Designing an antibody against a Brucella Gp49 family protein

The target is a Gp49 family protein from Brucella, or possibly one domain of it: MSKEYEAQVDRMIKDAGLTAPRVTPEHIDSLIVDKTFTVLPSGKVMVCEITLKNGFTVRGEASAVSKENFNEEIGRKVSFDKARAQIWPLEGYRLQNDLYIANLPE

The starting binder is an antibody Fv: VH: QVQLQESGPGLVQPSQSLSITCTVSGFSDNLGNIHWVRQSPGKGLEWLGVIFIGDSPNYNAAFISRLSISKDNSKSQVFFKMNSLQTNDTAIYFCVRLDPGYGAMGYWGQGTLVTVSA VL: DVLMTQTPLSLPVSLGDQASISCRSSQTLVDFGGETDLEWYLQKPGQSPKLLIYKVSNLASGVPDRFSGSGSGTDFTLKISRVEAADLGVYYCFQDHDLRLTFGGGTKLEIK

Predicted starting complex, target first:
């Protein structure tokens, strides 16, 4: 999911007055404390590892069909975006669990 | 070793804009999360905002209408801009890098004094 | 916003005394999983702030074990078991809860 698409959807939600709890792009970004990049031995694959606030990690990869088409700047962007995309379902589950716990009888 | 250095104008007139550049060095692969904090005699430390590794900013609600934070990763620079300054915006302004090991603001610049005076 | 109230505003001590600084939040700081991003910073005269404690009670590297942090929910405490000259300065608590980051007002630790 691109940053431009995320921003567009966020504006649509706010314009419609939807205020129920949700995971936002700003919240996802607030969880990221570090990122690192590794080019695998083939020279065709870049892996991004994102480290989150709680020490958990997510990963994403970018690859080219041939070594000659591999570009580090593109690889960094694509691998980061794929890693970041893995955070969304984790935080969706966490928010659902928080809401469930908040509504349990005392 | 990570180092941060703020570069600002020193003196600004009321109603004008403030621009400060933070240069980050001694890094590994990324600038990290960069926070902005100011210090004034009347209020101590105030958190102003952050620009995240993911390139999105988050601002203190009291400043959101007049503050923007952006960056240029290729130059290892973060840009702080605040509009419509008043005399009570006189402060020392810091840029601060998150220390990923602690998840806390571990690397502070020396700060730059900004005086707002007619 | 989350209001962070520090007490006292000024704490005069003799070297070797125990010192205790309180930080109270206007709402609970406990997140999912029970973690709390409550930090303590020391600013010595003429210097930038320095991290002492993160996540309530964990000492940053190089911080002497005479410093300790405690608390939960809304009430947090920094203690110094035996104050040294190097400990003098202004102490700030800081919190990060729901993307709303705030400092306390500060506590000046100074010689009687």

The site centres on the target's Ile32 and the strand that follows, Val33 to Lys35. Around it lie helical residues, including Glu26, Asp29, Ser30, Phe80 and Asp98, and the loop residue Lys53. VH covers the strand and the surface around Asp29, while VL reaches Glu26, Lys53 and Asp98.

Binder residues carry the label VH or VL and are numbered sequentially along each chain; unlabelled residues are the target's. Every structure and outcome here is computed rather than measured. Each step is compared with the parent, the best design so far.

Is the variant with VH F52W and VH I53F predicted to be the better binder? No, it is predicted to be far worse. In the parent's CDR-H2, VH Phe52 rests on Asp29 and Ser30, and VH Ile53 nestles against Ile32, Val33, Asp34, Lys35 and Phe80. The variant finds no reliable placement. Two larger side chains may crowd this patch, though neither can be blamed individually.

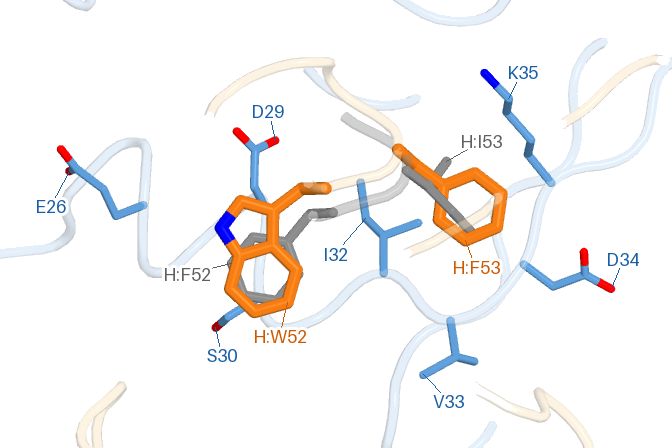
VH F52W and VH I53F near target Asp29, Ser30 and Ile32 to Lys35, with old side chains gray, new ones orange and target residues blue. The close-ups each come from a single predicted structure, whose polar contacts are dashed; the text counts only contacts that most of the models share.

In the model, do VH I53A and VH S56G tighten or loosen the complex? They loosen it greatly, leaving the binding mode uncertain. Alanine lacks most of the hydrophobic bulk of VH Ile53, and glycine lacks the hydroxyl of VH Ser56, which hydrogen-bonds to Asp29. Either loss could matter.

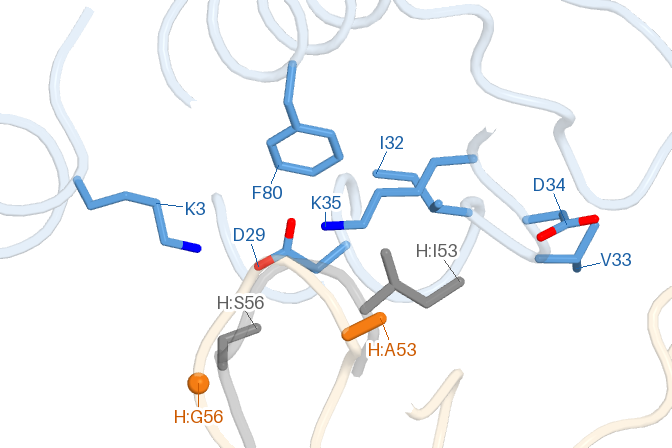
VH I53A and VH S56G laid onto the parent's pose, with target Asp29, Ile32 to Lys35 and Phe80.

Are VH N33K and VH S56T likely to strengthen binding? No, they are predicted to weaken it severely, and no dependable pose emerges. VH Asn33 in CDR-H1 hydrogen-bonds to the backbone of Ile32, a job that a long, charged lysine may do poorly. Threonine keeps a hydroxyl for Asp29, but this pair cannot separate the two effects.

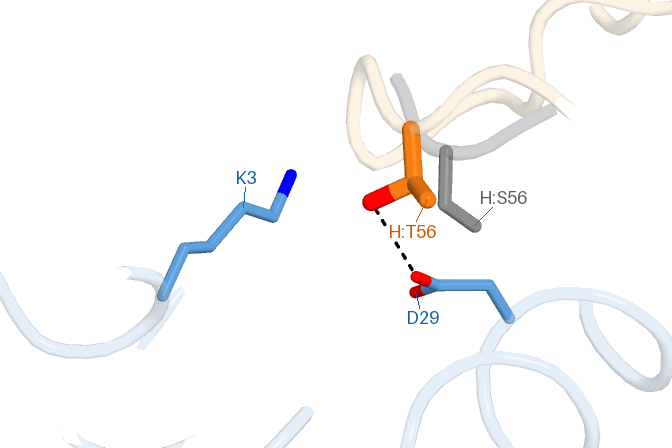
VH S56T with target Lys3 and Asp29.

True or false: VH D29L with VH L98K weakens predicted binding. True, and by a wide margin. VH Asp29 only grazes Thr36 and Phe37, whereas VH Leu98 in CDR-H3 lies against Val33. The model cannot settle on a pose for the variant. Putting a charge against a hydrophobic valine is a plausible cause, although the other substitution may contribute.

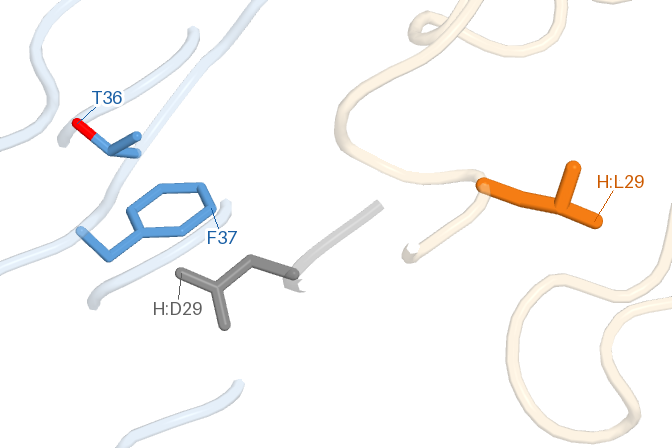
VH D29L laid onto the parent's pose, beside target Thr36 and Phe37.

Is VL D37Y expected to increase affinity? Yes, an increase is expected, and this variant becomes the parent. VL Asp37 in CDR-L1 forms a salt bridge with Lys53, and the tyrosine packs against that lysine instead. VH Ser56 also gains packing on Asp29. Lysine has a long hydrocarbon stem that suits an aromatic ring, and with VL Asp96 available to pair with its charge, a second acid may be worth less.

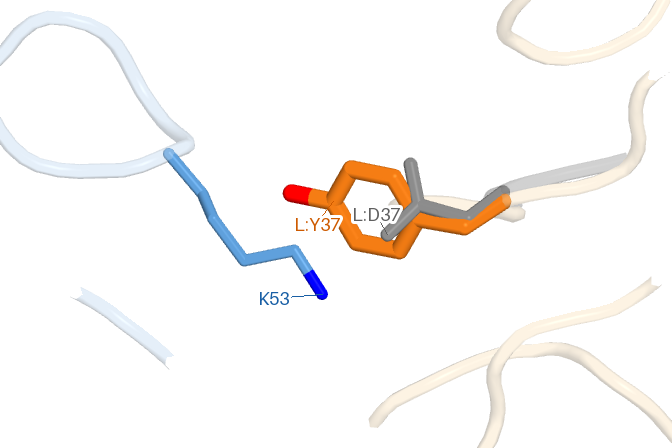
VL D37Y beside target Lys53.

Is combining VH F52Y with VL L99G deleterious to predicted binding? No, it is about neutral, and the parent stays. The tyrosine covers Asp29 and Ser30 as the phenylalanine does. Glycine gives up the contacts that VL Leu99 in CDR-L3 makes with Glu26, His27 and Ser30, which suggests that they contribute little, unless the tyrosine compensates.

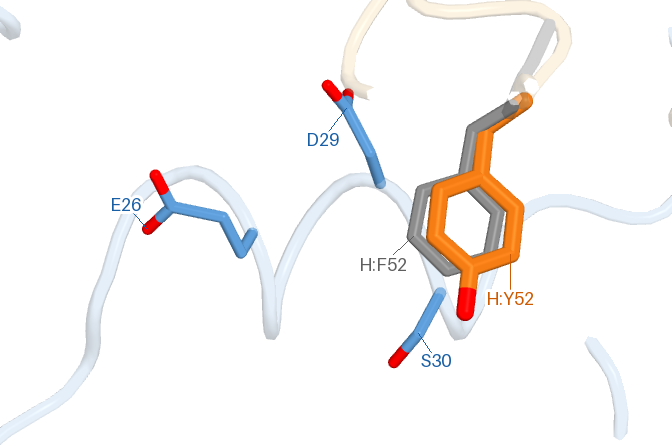
VH F52Y with target Glu26, Asp29 and Ser30.

Is the VL G33Y variant predicted to bind better? No, it is predicted to bind worse. VL Gly33 in CDR-L1 hardly reaches Asp98, while the tyrosine packs on His27, Glu91 and Arg94 and hydrogen-bonds to the latter two. These added contacts do not explain the decline. One possibility is that the loop needs glycine's backbone freedom.

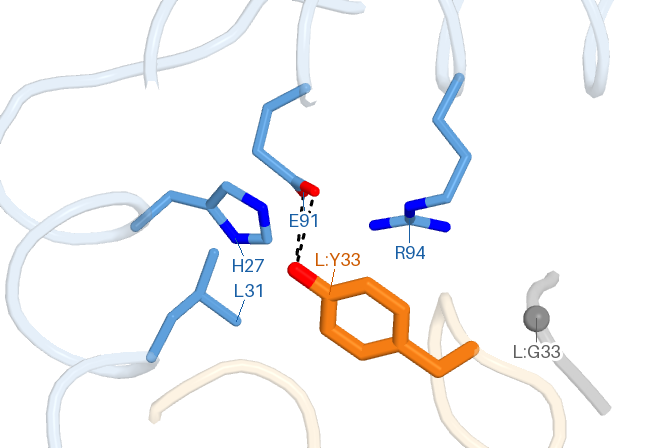
VL G33Y among target His27, Leu31, Glu91 and Arg94.

Does VH P100F tighten or loosen the modelled complex? It loosens it considerably. VH Pro100 in CDR-H3 sits against Val33 and Asp34, but phenylalanine keeps only Val33, and VH Ser56 loses its packing on Asp29. Proline's compact, rigid ring probably both fits the strand and holds the loop in shape.

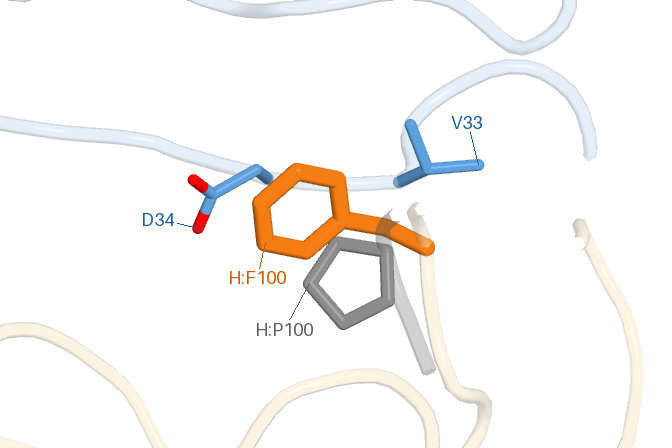
VH P100F against target Val33 and Asp34.

Is VH G54R likely to strengthen binding? No, the prediction is much weaker binding. The backbone of VH Gly54 hydrogen-bonds to Lys3. Arginine gives up that bond, packs on Asp29, Phe80 and Arg84, and forms a salt bridge with Asp29. Elsewhere, VL Gly33 gains a backbone hydrogen bond to Asp98, and VH Ser56 stops packing on Asp29. The lost contacts and a positive charge close to Arg84 may outweigh the gains.

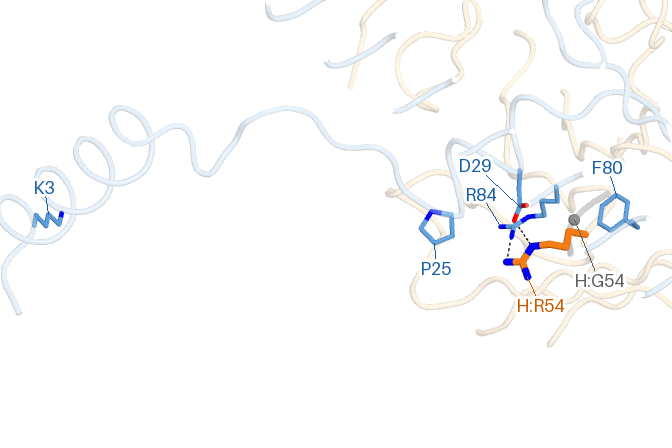
VH G54R with target Lys3, Asp29, Phe80 and Arg84.

True or false: VH I53V makes the antibody a weaker binder in the model. True, far weaker. Valine still touches Ile32 and Lys35 and adds a backbone hydrogen bond to Lys35, but it loses Val33, Asp34 and Phe80. The packing of VH Ser56 on Asp29 goes too. So large a cost for a single carbon suggests that isoleucine fits this spot very closely.

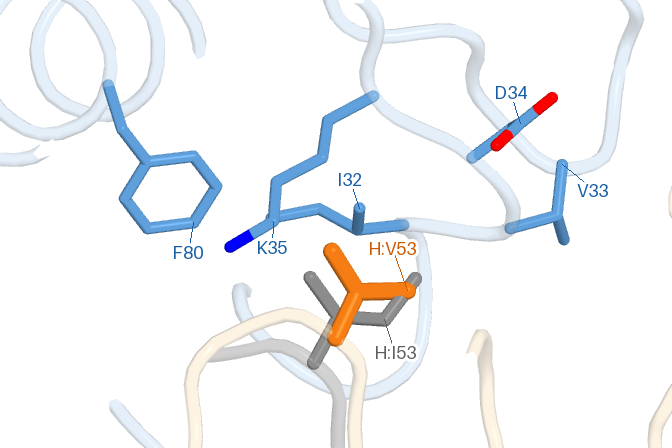
VH I53V against target Ile32 to Lys35 and Phe80.

Is VL L99F expected to raise affinity? No, a decrease is expected. Phenylalanine keeps the leucine's contacts with His27 and Ser30 but loses Glu26. Since glycine is tolerated here alongside VH F52Y, an awkward fit for the ring seems a likelier cause than the missing contact.

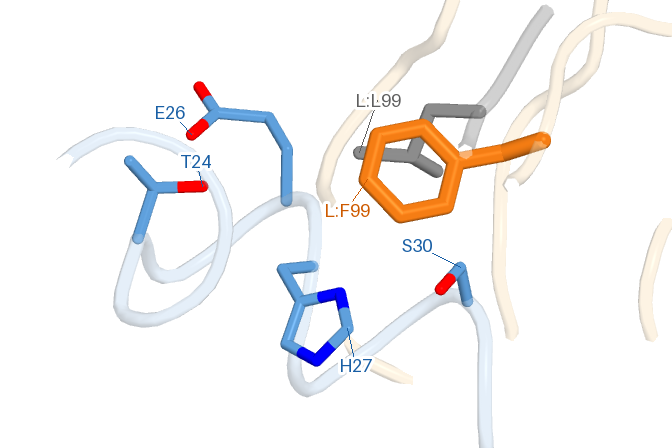
VL L99F near target Glu26, His27 and Ser30.

Is VL F32R deleterious to binding? No, it is predicted to be advantageous, and it joins VL D37Y in the parent. Both the old and new CDR-L1 side chains pack on Asp98, so the contacts alone do not account for the gain. A positive side chain may simply be a better neighbour for that acid.

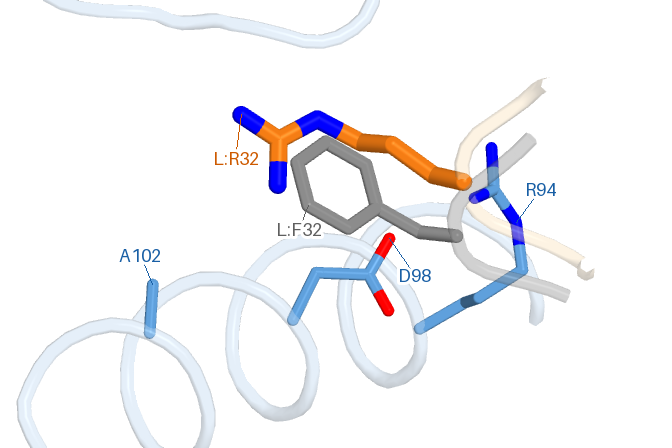
VL F32R near target Arg94 and Asp98.

Is the variant with VH I53E and VL D96W predicted to be the better binder? No, it comes out far worse, with no trustworthy pose. Glutamate brings a charge to the patch by Ile32 and Phe80, while tryptophan removes the acid with which VL Asp96 pairs with Lys53. Either could be responsible.

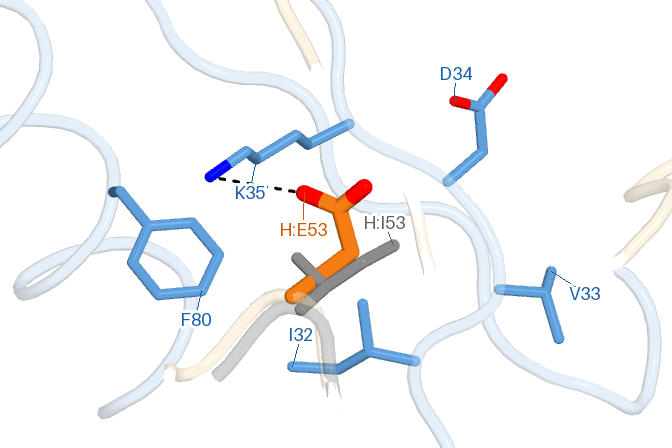
VH I53E with target Ile32 to Lys35 and Phe80.

In the model, does VH N30H tighten or loosen the complex? Neither, and the parent is kept. Like VH Asn30 in CDR-H1, histidine hydrogen-bonds to Asp34 and the Lys35 backbone and packs on Lys35. It adds packing on Asp34, while VH Asp29 slips away from Thr36 and Phe37. Preserving the hydrogen bonds appears to be enough.

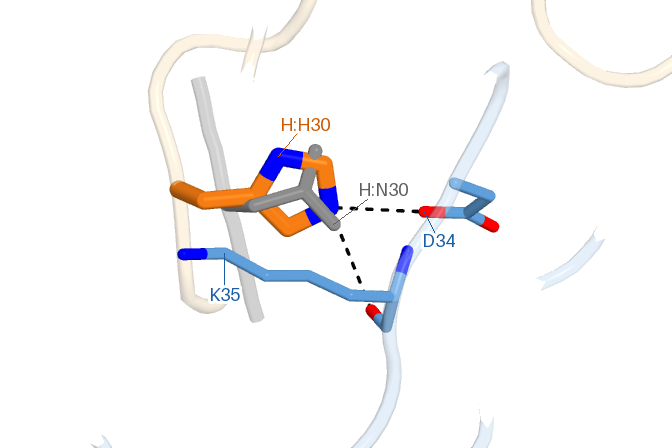
VH N30H beside target Asp34 and Lys35.

Is VH S56T alone likely to strengthen binding? No, it is predicted to be about neutral and is not carried forward. Threonine retains the serine's side-chain hydrogen bond to Asp29 and its packing on Glu26 and Asp29, and trades a backbone bond to Asp29 for a bond to Lys3. This points to VH N33K as the trouble in the earlier pair, although the parent has since changed.

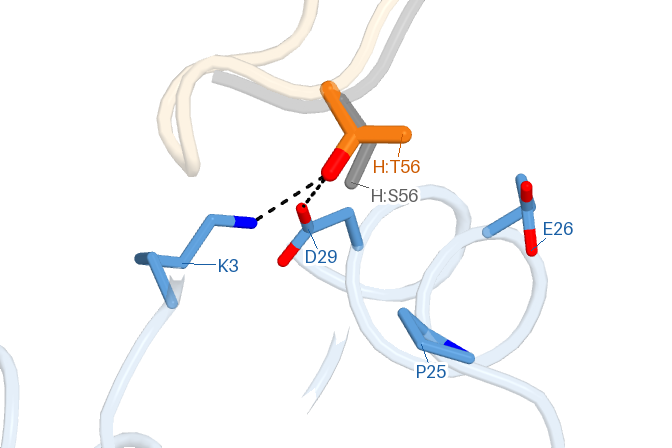
VH S56T with target Lys3, Glu26 and Asp29.

True or false: VH G103V with VL L101Y weakens predicted binding. False, it strengthens it, and both substitutions enter the parent. Neither original residue makes a lasting target contact. The valine in CDR-H3 now packs on Lys53, while the CDR-L3 tyrosine still has no stable contact, and VH Asp29 loses its touch on Thr36. Further cover for the lysine may help, as may support for the loops from the tyrosine, so the credit belongs to the pair.

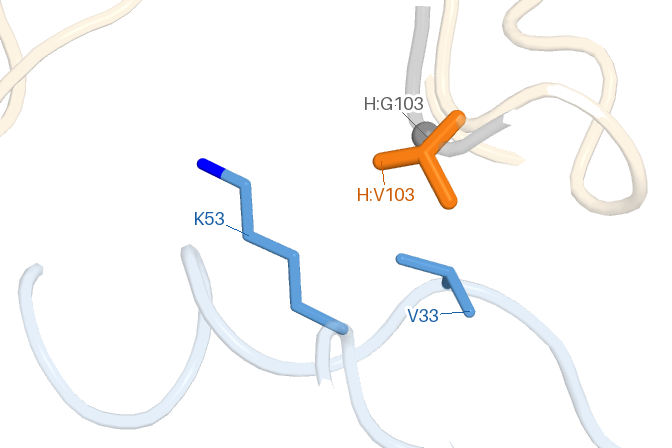
VH G103V near target Val33 and Lys53.

Are VH F52M and VH P100F expected to increase affinity? No, a large decrease is expected. Methionine keeps the contacts with Asp29 and Ser30, but the phenylalanine replacing VH Pro100 loses Asp34 and only brushes Val33. VH Leu98 also leaves Val33, and VH Ser56 loses its Glu26 packing and its backbone bond to Asp29. VH P100F is costly alone and could explain this, leaving methionine's effect unknown.

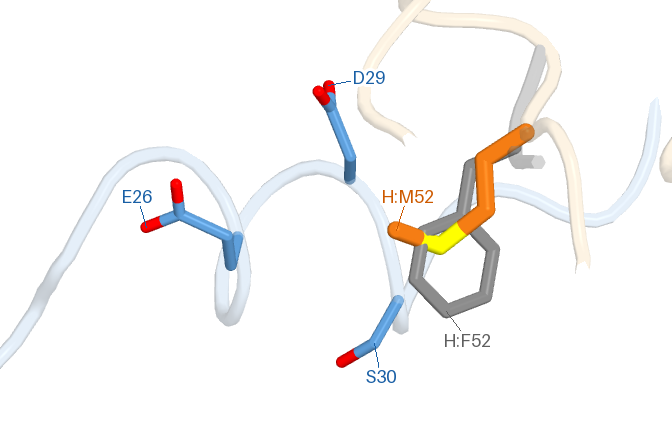
VH F52M with target Glu26, Asp29 and Ser30.

Is VH F52Y by itself deleterious to predicted binding? No, it is roughly neutral, and the parent stands. Either ring lies on Asp29 and Ser30, and the added hydroxyl brings no evident benefit. VL Leu99 loses contact with Glu26 and Ser30, again suggesting that its packing is of minor importance.

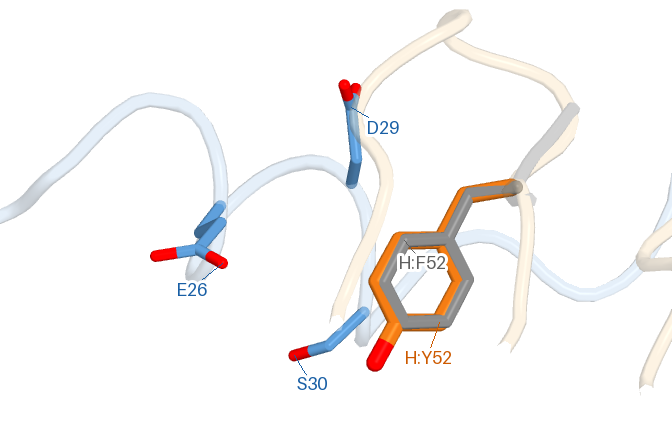
VH F52Y beside target Glu26, Asp29 and Ser30.

The best design carries VH G103V, VL F32R, VL D37Y and VL L101Y, and is predicted to bind far better than the start: VH: QVQLQESGPGLVQPSQSLSITCTVSGFSDNLGNIHWVRQSPGKGLEWLGVIFIGDSPNYNAAFISRLSISKDNSKSQVFFKMNSLQTNDTAIYFCVRLDPGYVAMGYWGQGTLVTVSA VL: DVLMTQTPLSLPVSLGDQASISCRSSQTLVDRGGETYLEWYLQKPGQSPKLLIYKVSNLASGVPDRFSGSGSGTDFTLKISRVEAADLGVYYCFQDHDLRYTFGGGTKLEIK

In its confidently modelled interface, VL Arg32 forms a salt bridge with Asp98, despite the like charge of Arg94 nearby. VL Tyr37 packs on Lys53 and hydrogen-bonds to its backbone.

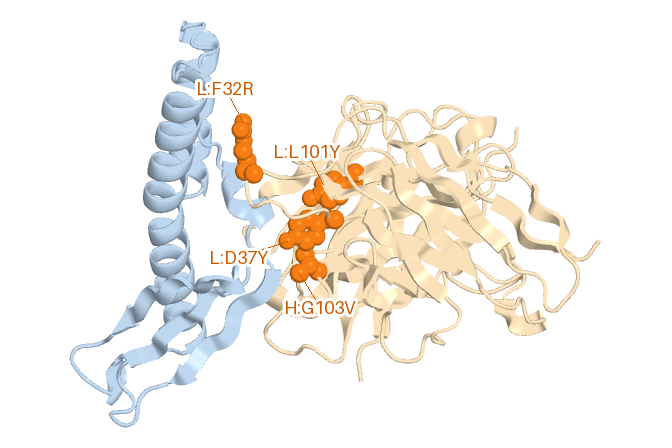
The whole final complex, with the target pale blue, the binder pale orange and side chains that differ from the start as orange spheres.

For this target, the predictions favor a close, undisturbed fit along Ile32 to Lys35. That means isoleucine at VH 53, proline at VH 100 and glycine at VH 54, with VH Asn33 and VH Leu98 best retained on the less direct evidence of paired substitutions. There is some latitude nearby: asparagine or histidine at VH 30 for Asp34 and Lys35, phenylalanine or tyrosine at VH 52 over Asp29 and Ser30, and serine or threonine at VH 56 for Asp29.

The predicted gains lie around Lys53 and Asp98. Lys53 is best served by tyrosine at VL 37, with VL Asp96 kept as its charge partner and VH Val103 added together with VL Tyr101. Asp98 favors arginine at VL 32. The changes to avoid are shortening VH Ile53, adding bulk or charge against the strand, placing arginine near Arg84, and putting aromatic rings at VL 33 or VL 99.